Working through a minibinder against the bacterial macrolide export protein MacB

Target sequence (MacB, possibly just one domain of it): MDAYTPPVSTDTMLNIRGITRTYQSGATTLTALDRVTLSCRRGSWTAVMGPSGSGKSTLLNCAAGLDRPDTGQVFLDGQDIASFGEDALTTMRRTDIGFIFQRFNLVAALTAEQNVSLPLRLAGGARARSAGSVTAETLDILGLGDHLHHKPRELSGGQQQRVAVARALATRPRILFADEPTGALDSASARTVLQLLRQLVDRQAQTIMMVTHDPQAAAQADHVTFLRDGRIITTLSGADAGQIAATLAELETER

Starting binder, 64 residues: MTKREEVRFIIIQKFVEYYDAGISYEDFRENVKKFLILYYGAKVNEVIDEIIRESGIEEIFRRR

Co-folded model of the target and the binder:
Amino acid sequence: MDAYTPPVSTDTMLNIRGITRTYQSGATTLTALDRVTLSCRRGSWTAVMGPSGSGKSTLLNCAAGLDRPDTGQVFLDGQDIASFGEDALTTMRRTDIGFIFQRFNLVAALTAEQNVSLPLRLAGGARARSAGSVTAETLDILGLGDHLHHKPRELSGGQQQRVAVARALATRPRILFADEPTGALDSASARTVLQLLRQLVDRQAQTIMMVTHDPQAAAQADHVTFLRDGRIITTLSGADAGQIAATLAELETER
Amino acid sequence: MTKREEVRFIIIQKFVEYYDAGISYEDFRENVKKFLILYYGAKVNEVIDEIIRESGIEEIFRRR
Repeated sequence: MDAYTPPVSTDTMLNIRGITRTYQSGATTLTALDRVTLSCRRGSWTAVMGPSGSGKSTLLNCAAGLDRPDTGQVFLDGQDIASFGEDALTTMRRTDIGFIFQRFNLVAALTAEQNVSLPLRLAGGARARSAGSVTAETLDILGLGDHLHHKPRELSGGQQQRVAVARALATRPRILFADEPTGALDSASARTVLQLLRQLVDRQAQTIMMVTHDPQAAAQADHVTFLRDGRIITTLSGADAGQIAATLAELETER
Repeated sequence: MTKREEVRFIIIQKFVEYYDAGISYEDFRENVKKFLILYYGAKVNEVIDEIIRESGIEEIFRRR
């Protein structure tokens, strides 16, 4: 047992400490994460990359409180969320984090306004009472002010992802998690969404943790961490897409 | 609308979207659970599997 745990820095928004996660598949045990340690500074964008099966989605899910690690700790702004009871976790997920899914994950029968307001209504209280005005303002800022009443099938993929970004931002979360946020988009739409995320970091000090396999997307982040076989291999800072692609290719060929 | 009715509504909407897009049952189930846990909490997992079973959704995917 560790007798001393250093204080969590006020500069750190997310602090993942030695998390391990295994899954049982028939007679086989798969170690998705093996003592992973990673921190994300307040107001920074960290991308996590790795080959298929490297554990990056599992890492994102554990960090967001969607999956519990078997061992280790996950601190969000100094609080160990791995120790939360389910009610506290549900509250944390509704108000303190935003989550962007690869396939937008909008509810098809709800309008853009209704999709974006969902986390506000579920949070209750003042957030629920202001849901309409917050939603309208957030969608207007994202260039969707004329699309409040449109359903997802009436929107382009890029517009749908901007609605999903609006939903993730509606509660003013401390951290934004993104799971392949441009993976279902054409290149022009992807560039628009990535520029939006970059502006959130630069102008609003939004903390972002993103998983992606796309070097162009990862190049927008401040730091790129590479994961292989459930372990962190290296981190690049300020890297361009070429350096990132080369590093990813080495990890895939060295399996 | 009750919480269970909301959850059922969301599951059916996502089923239609994923089925029409040719996405696997396993990916549909994983995605819908992740979405619902995010907003409604992990206790909904029991309800999700019950609703999927009652609706015959898995069988519909398997027959494709």

The site on MacB combined a loop stretch, running from F101 through R103 and N105 to A109, with a largely hydrophobic patch that included L66, I97, F99, F101, L118, P119 and L122. Charged residues lay around these, among them E86, D87, R93, R94, R153, R167 and D179. Nothing here was measured: the structures were modelled, and each judgement about binding came from a computed assessment of the interface.

In the starting design, the binder's first helix lay along the target loop, making contact through F9, I10, Q13 and K14. Its second helix set K34, F35, L38, Y39 and Y40 against the hydrophobic patch, and A42, in its third helix, reached target E86. Each candidate below was a single change to the working design, meaning the best one found up to that point, and was compared with it.

The first candidate, Y18W in the binder's first helix, was predicted to be harmless but no improvement. The tyrosine had only grazed target R103, whereas the larger tryptophan rested against target N105. Meanwhile binder I23 lost its contact with R103, so the gain and the loss may have cancelled. The starting sequence remained the working design.

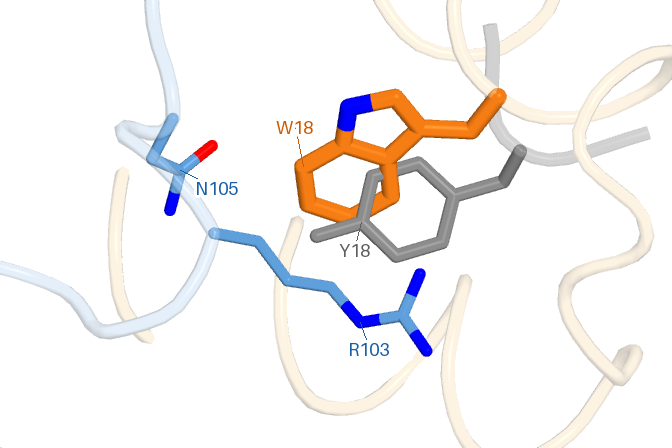
Y18W beside target R103 and N105, with the old side chain in gray, the new one in orange and target residues in blue, as in all the close-ups. The close-ups each come from a single predicted structure, whose polar contacts are dashed; a bond that most other predictions lack is treated as absent in the text.

Q13D, also in the first helix, came out far ahead in the prediction. The glutamine had lain against target V107 and A109 and hydrogen bonded to the backbone of A109. The aspartate lay against V107 and A108 and hydrogen bonded to the backbone of both A108 and A109. Backbone NH groups in a loop are good partners for a carboxylate, and a short side chain has little flexibility to give up on reaching them. That probably explains the gain, which came even though binder I10 lost touch with target V107. This candidate became the working design.

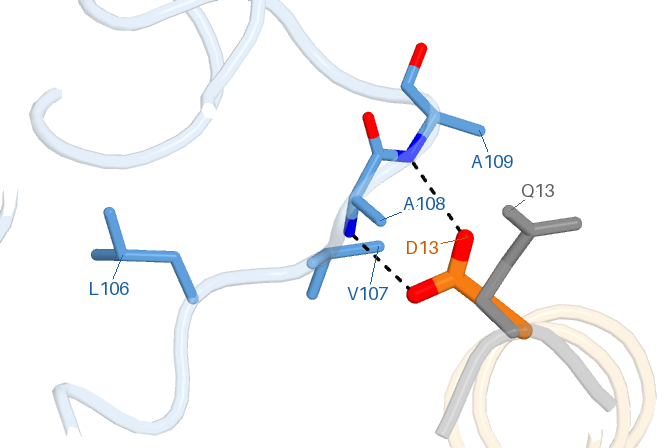
Q13D with target loop residues L106, V107, A108 and A109.

Next door, K14F was predicted to stabilize the complex by a large margin. The lysine had been hydrogen bonding to the side chain of target N105 and to the backbone of N105 and L106. Phenylalanine gave up those bonds and simply leaned on N105. Elsewhere, binder E17 gained contact with target A108 and a salt bridge to R153, and binder Y18 gained a hydrogen bond to N105, while binder F9 lost contact with target L110.

Hydrogen bonds from a flexible lysine can be worth little, since water offers the same bonds. The ring may have seated the helix better against the loop, with the benefit shared among its neighbours. K14F was carried forward alongside Q13D.

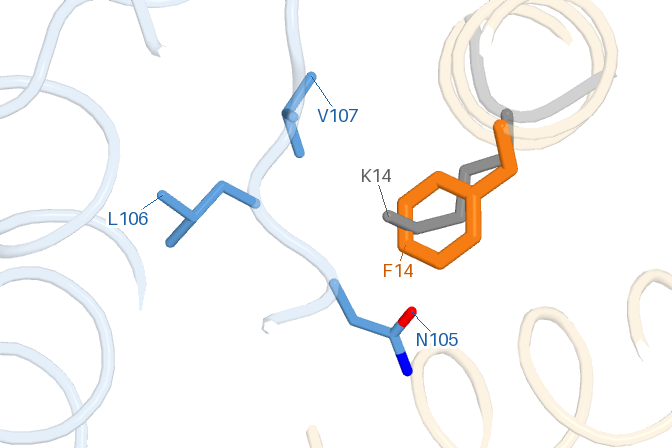
K14F with target N105, L106 and V107.

At the same position, F14D was computed to be strongly unfavorable. The aspartate made no lasting contact where the ring had met target N105, and the salt bridges that binder E17 and D20 had been making with target R153 both disappeared. A short acid probably could not fill the ring's space, and it added negative charge close to binder D13 and E17. The residue that suited position 13 was thus a poor fit one step along the helix. F14 stayed.

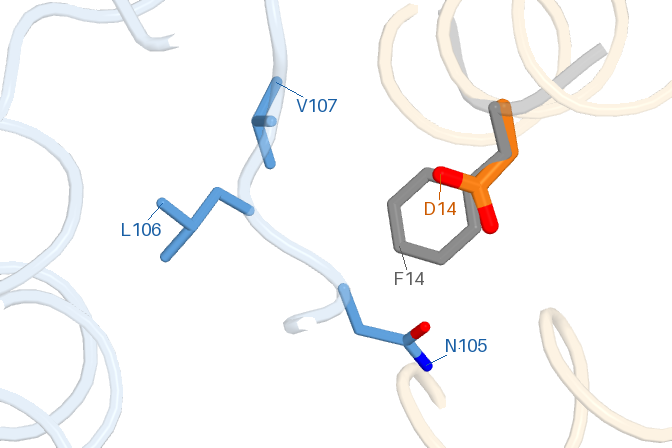
F14D with target N105, L106 and V107.

I23D, in the loop after the binder's first helix, made essentially no difference to the prediction. Isoleucine had rested against target R103, and aspartate formed a salt bridge with it instead. An arginine offers both a nonpolar stalk and a charged tip, and contact with either seemed to serve about equally. The working design kept I23.

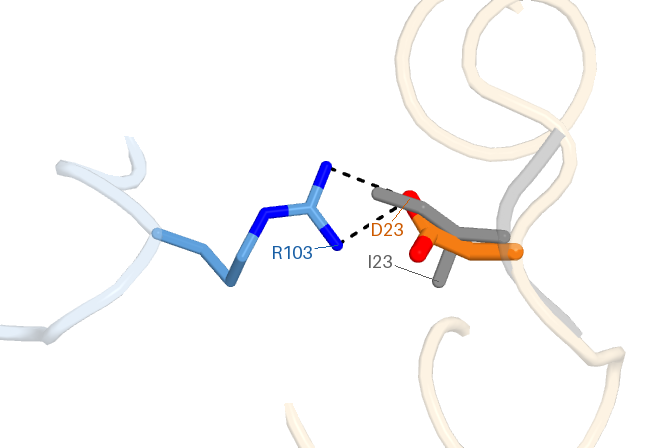
I23D with target R103.

V32L, in the second helix, was predicted to be tolerated, without any advantage. Neither valine nor leucine had a steady contact with the target, so the extra carbon had nothing on MacB to cover. The neighbouring binder residue N31 lost its hydrogen bond to target N105 at no evident cost. The change was not kept.

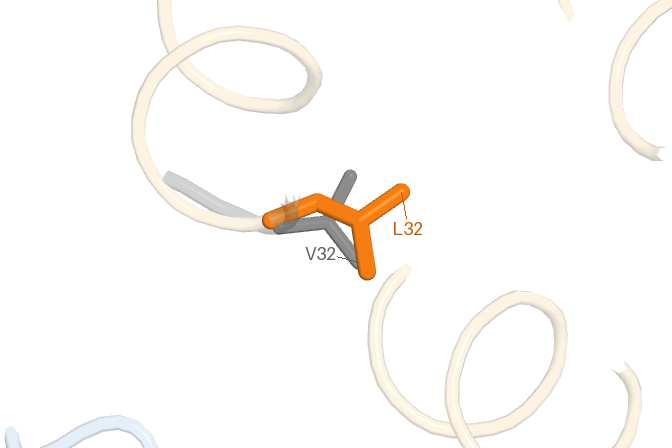
V32L, with no target residue near enough to be drawn.

With K43S, in the third helix, the candidate came out level with the working design. The lysine's salt bridge to target D87 vanished, and the serine only brushed target E86. Charge pairs at the edge of an interface often contribute little because water competes for both partners, which may have been the case here. K43 remained.

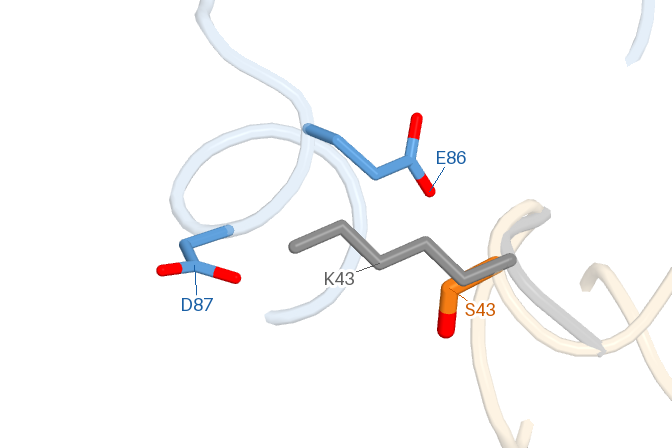
K43S with target E86 and D87.

D20A, toward the end of the first helix, was computed to be neutral. It removed the aspartate's salt bridge to target R153 and left an alanine with no regular target contact. Binder E17 also paired with R153 in the working design, so the bridge from D20 may have been redundant. The change was set aside.

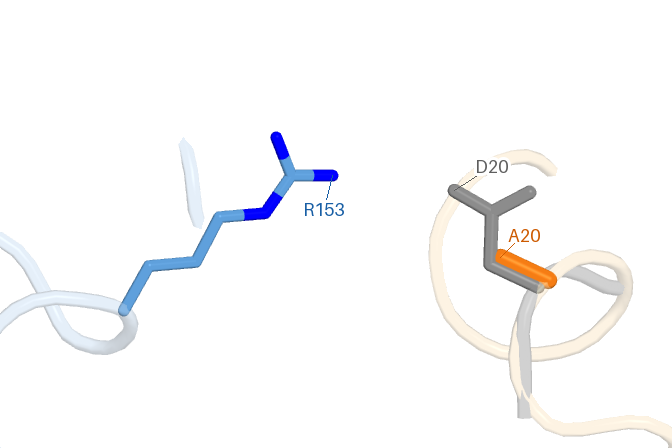
D20A with target R153.

Y40R, at the end of the second helix, was predicted to be harmful. Both tyrosine and arginine touched target L122, so the contact at that position alone did not explain the drop. A charged group is probably a poorer cover for leucine than an aromatic ring is, and it may also have been unwelcome near target R94. Binder F35 lost its contact with target N105 as well. The working design retained Y40.

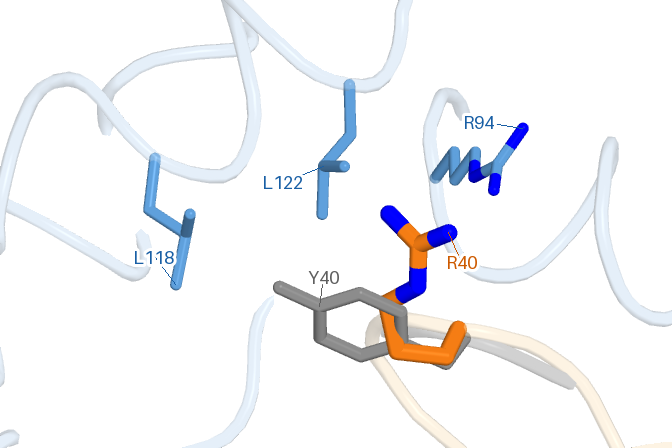
Y40R with target R94, L118 and L122.

D20E left the prediction about where it was. Glutamate made the same salt bridge to target R153 as aspartate, despite its longer reach. Taken with the alanine result, this suggested that neither length nor charge mattered much at binder position 20. D20 was left in place.

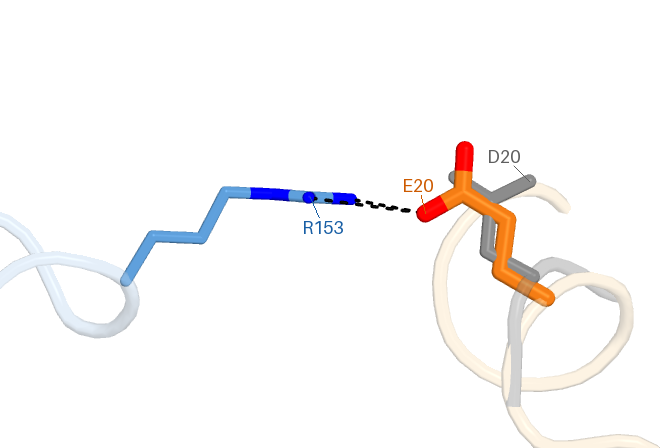
D20E with target R153.

G41R, in the turn between the binder's second and third helices, came out behind in the prediction. Glycine had sat just within reach of target E86, T90 and R93. The arginine settled against T90 but formed no salt bridge with the acidic residues nearby. Contact with target N105 was also lost by binder F35 and gained by binder N31. Glycine allows backbone angles that other residues adopt poorly, so the arginine may have strained the turn, or brought unwanted bulk and charge close to target R93. The glycine stayed.

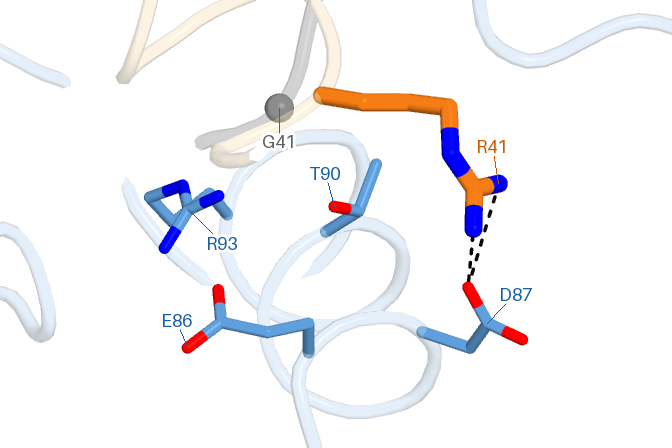
G41R with target E86, D87, T90 and R93.

N45S, in the third helix, was predicted to be neither helpful nor harmful. Asparagine and serine both lacked any persistent target contact, as might be expected for a small polar swap away from the interface. The working design was unchanged.

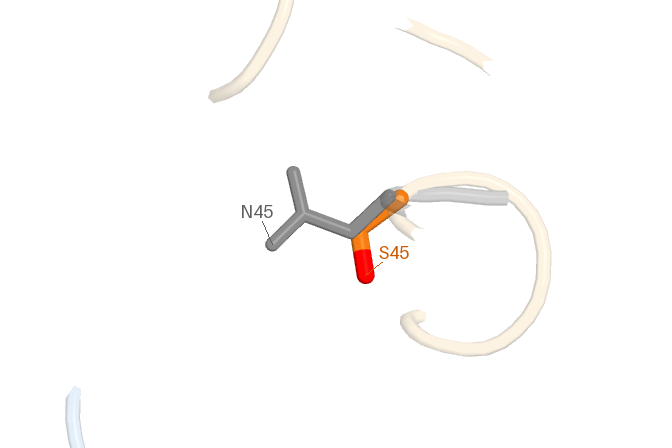
N45S, with no target residue close enough to appear.

F35L, in the second helix, was predicted to be tolerated, finishing about even. Phenylalanine had spanned target F101, N105, V107 and L118, and the smaller leucine kept only F101. However, binder Y39 picked up L118, binder N31 came to rest against N105, and binder E6 formed a salt bridge with target R121. These new contacts may have made up for the missing ring. With no net gain, F35 was retained.

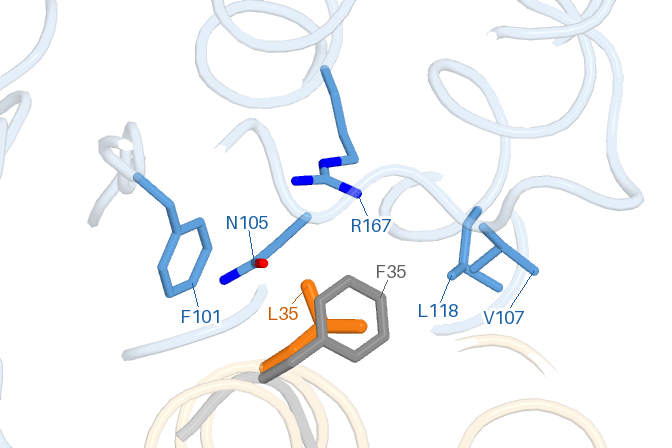
F35L with target F101, N105, V107, L118 and R167.

I23L was computed to be no more or less favorable than the working design. Leucine lay against target R103 much as isoleucine had. Since aspartate had also been accepted, binder position 23 appeared undemanding about both shape and polarity, and it was left as isoleucine.

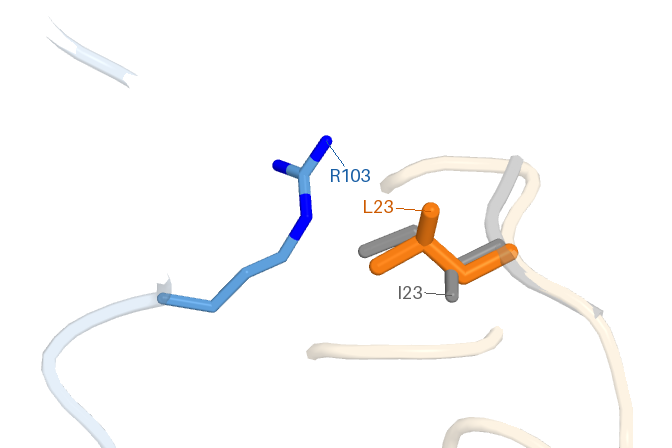
I23L with target R103.

K43R came out neither ahead nor behind. Arginine preserved the lysine's salt bridge to target D87. Removing that bridge with serine had cost nothing noticeable in the prediction, so it was unsurprising that a different positive group added nothing. The lysine was kept.

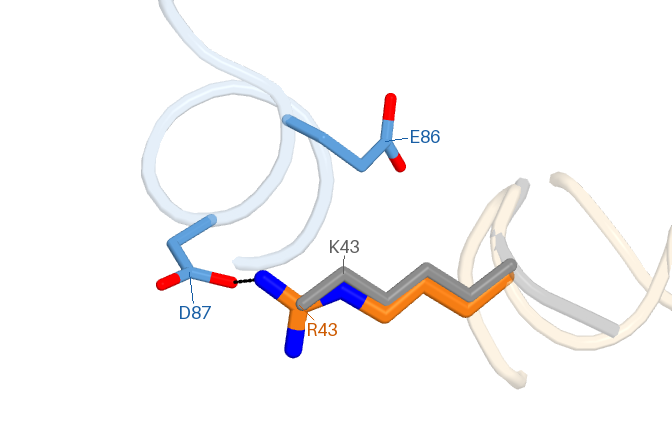
K43R with target E86 and D87.

E17Q, in the first helix, was predicted to be harmless and brought no benefit. Glutamine kept the contact with target A108 but exchanged the salt bridge to R153 for a hydrogen bond to the backbone of target L106. Binder F14 gained contact with target V107, while binder D20 lost its own bridge to R153.

Both R153 bridges had also gone with F14D, where the prediction fell sharply. Losing them here without penalty suggested that they were not the main reason for that fall, although the new loop contacts may have compensated. E17 stayed in the working design.

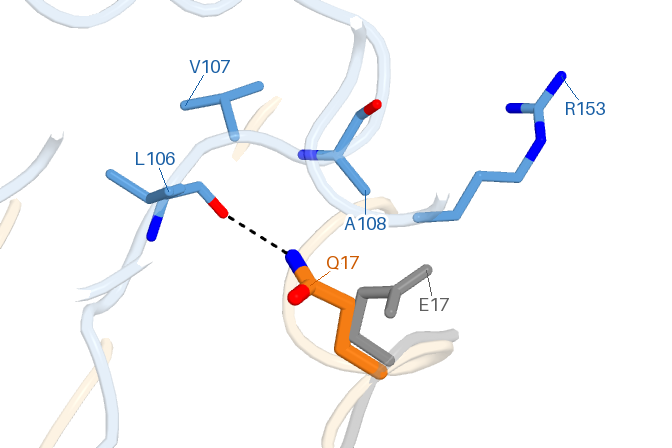
E17Q with target L106, V107, A108 and R153.

F35Y had no appreciable effect on predicted stability. Tyrosine kept the ring's contacts with target F101, N105 and L118, lost the one with V107, and made no hydrogen bond to the target with its hydroxyl. The site seemed to have room for that group but no use for it, and the change was not adopted.

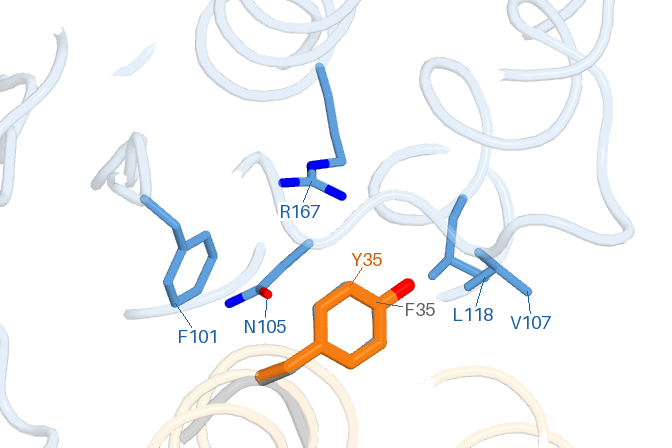
F35Y with target F101, N105, V107, L118 and R167.

The best design overall was the starting sequence with Q13D and K14F. It came out far ahead of the start in the prediction, and its interface was modelled with confidence.

Final binder: MTKREEVRFIIIDFFVEYYDAGISYEDFRENVKKFLILYYGAKVNEVIDEIIRESGIEEIFRRR

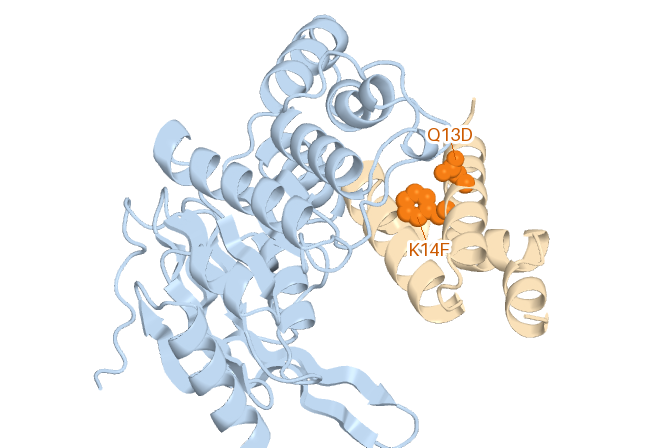
The whole final complex, with the target in pale blue, the binder in pale orange and the side chains that differ from the start as orange spheres.

For a binder to this site, the predictions favored above all a close fit to the target loop from N105 to A109. That meant a short acidic side chain at binder position 13, hydrogen bonding to the backbone of target A108 and A109, and an aromatic ring at position 14 against target N105. Phenylalanine there was computed to be far better than either lysine or aspartate.

The second helix supplied the other main part of the modelled interface. Binder K34 reached across target L66, F99 and F101, bonding with N61 and D179. Binder L38 sat among target L66, I97, F99 and F101, and binder Y39 lay against target P119 while hydrogen bonding to R94 and R167. These three were never varied, so their importance was inferred from contacts alone. At position 35 the predictions accepted phenylalanine, leucine or tyrosine against target F101, and they preferred tyrosine at 40 and glycine at 41 to arginine.

The predictions were largely indifferent to the changes tried at binder positions 17, 18, 20, 23, 32, 43 and 45, including those that made or broke salt bridges to target R103, R153 and D87. What they favored avoiding was aspartate at 14 and arginine at 40 or 41.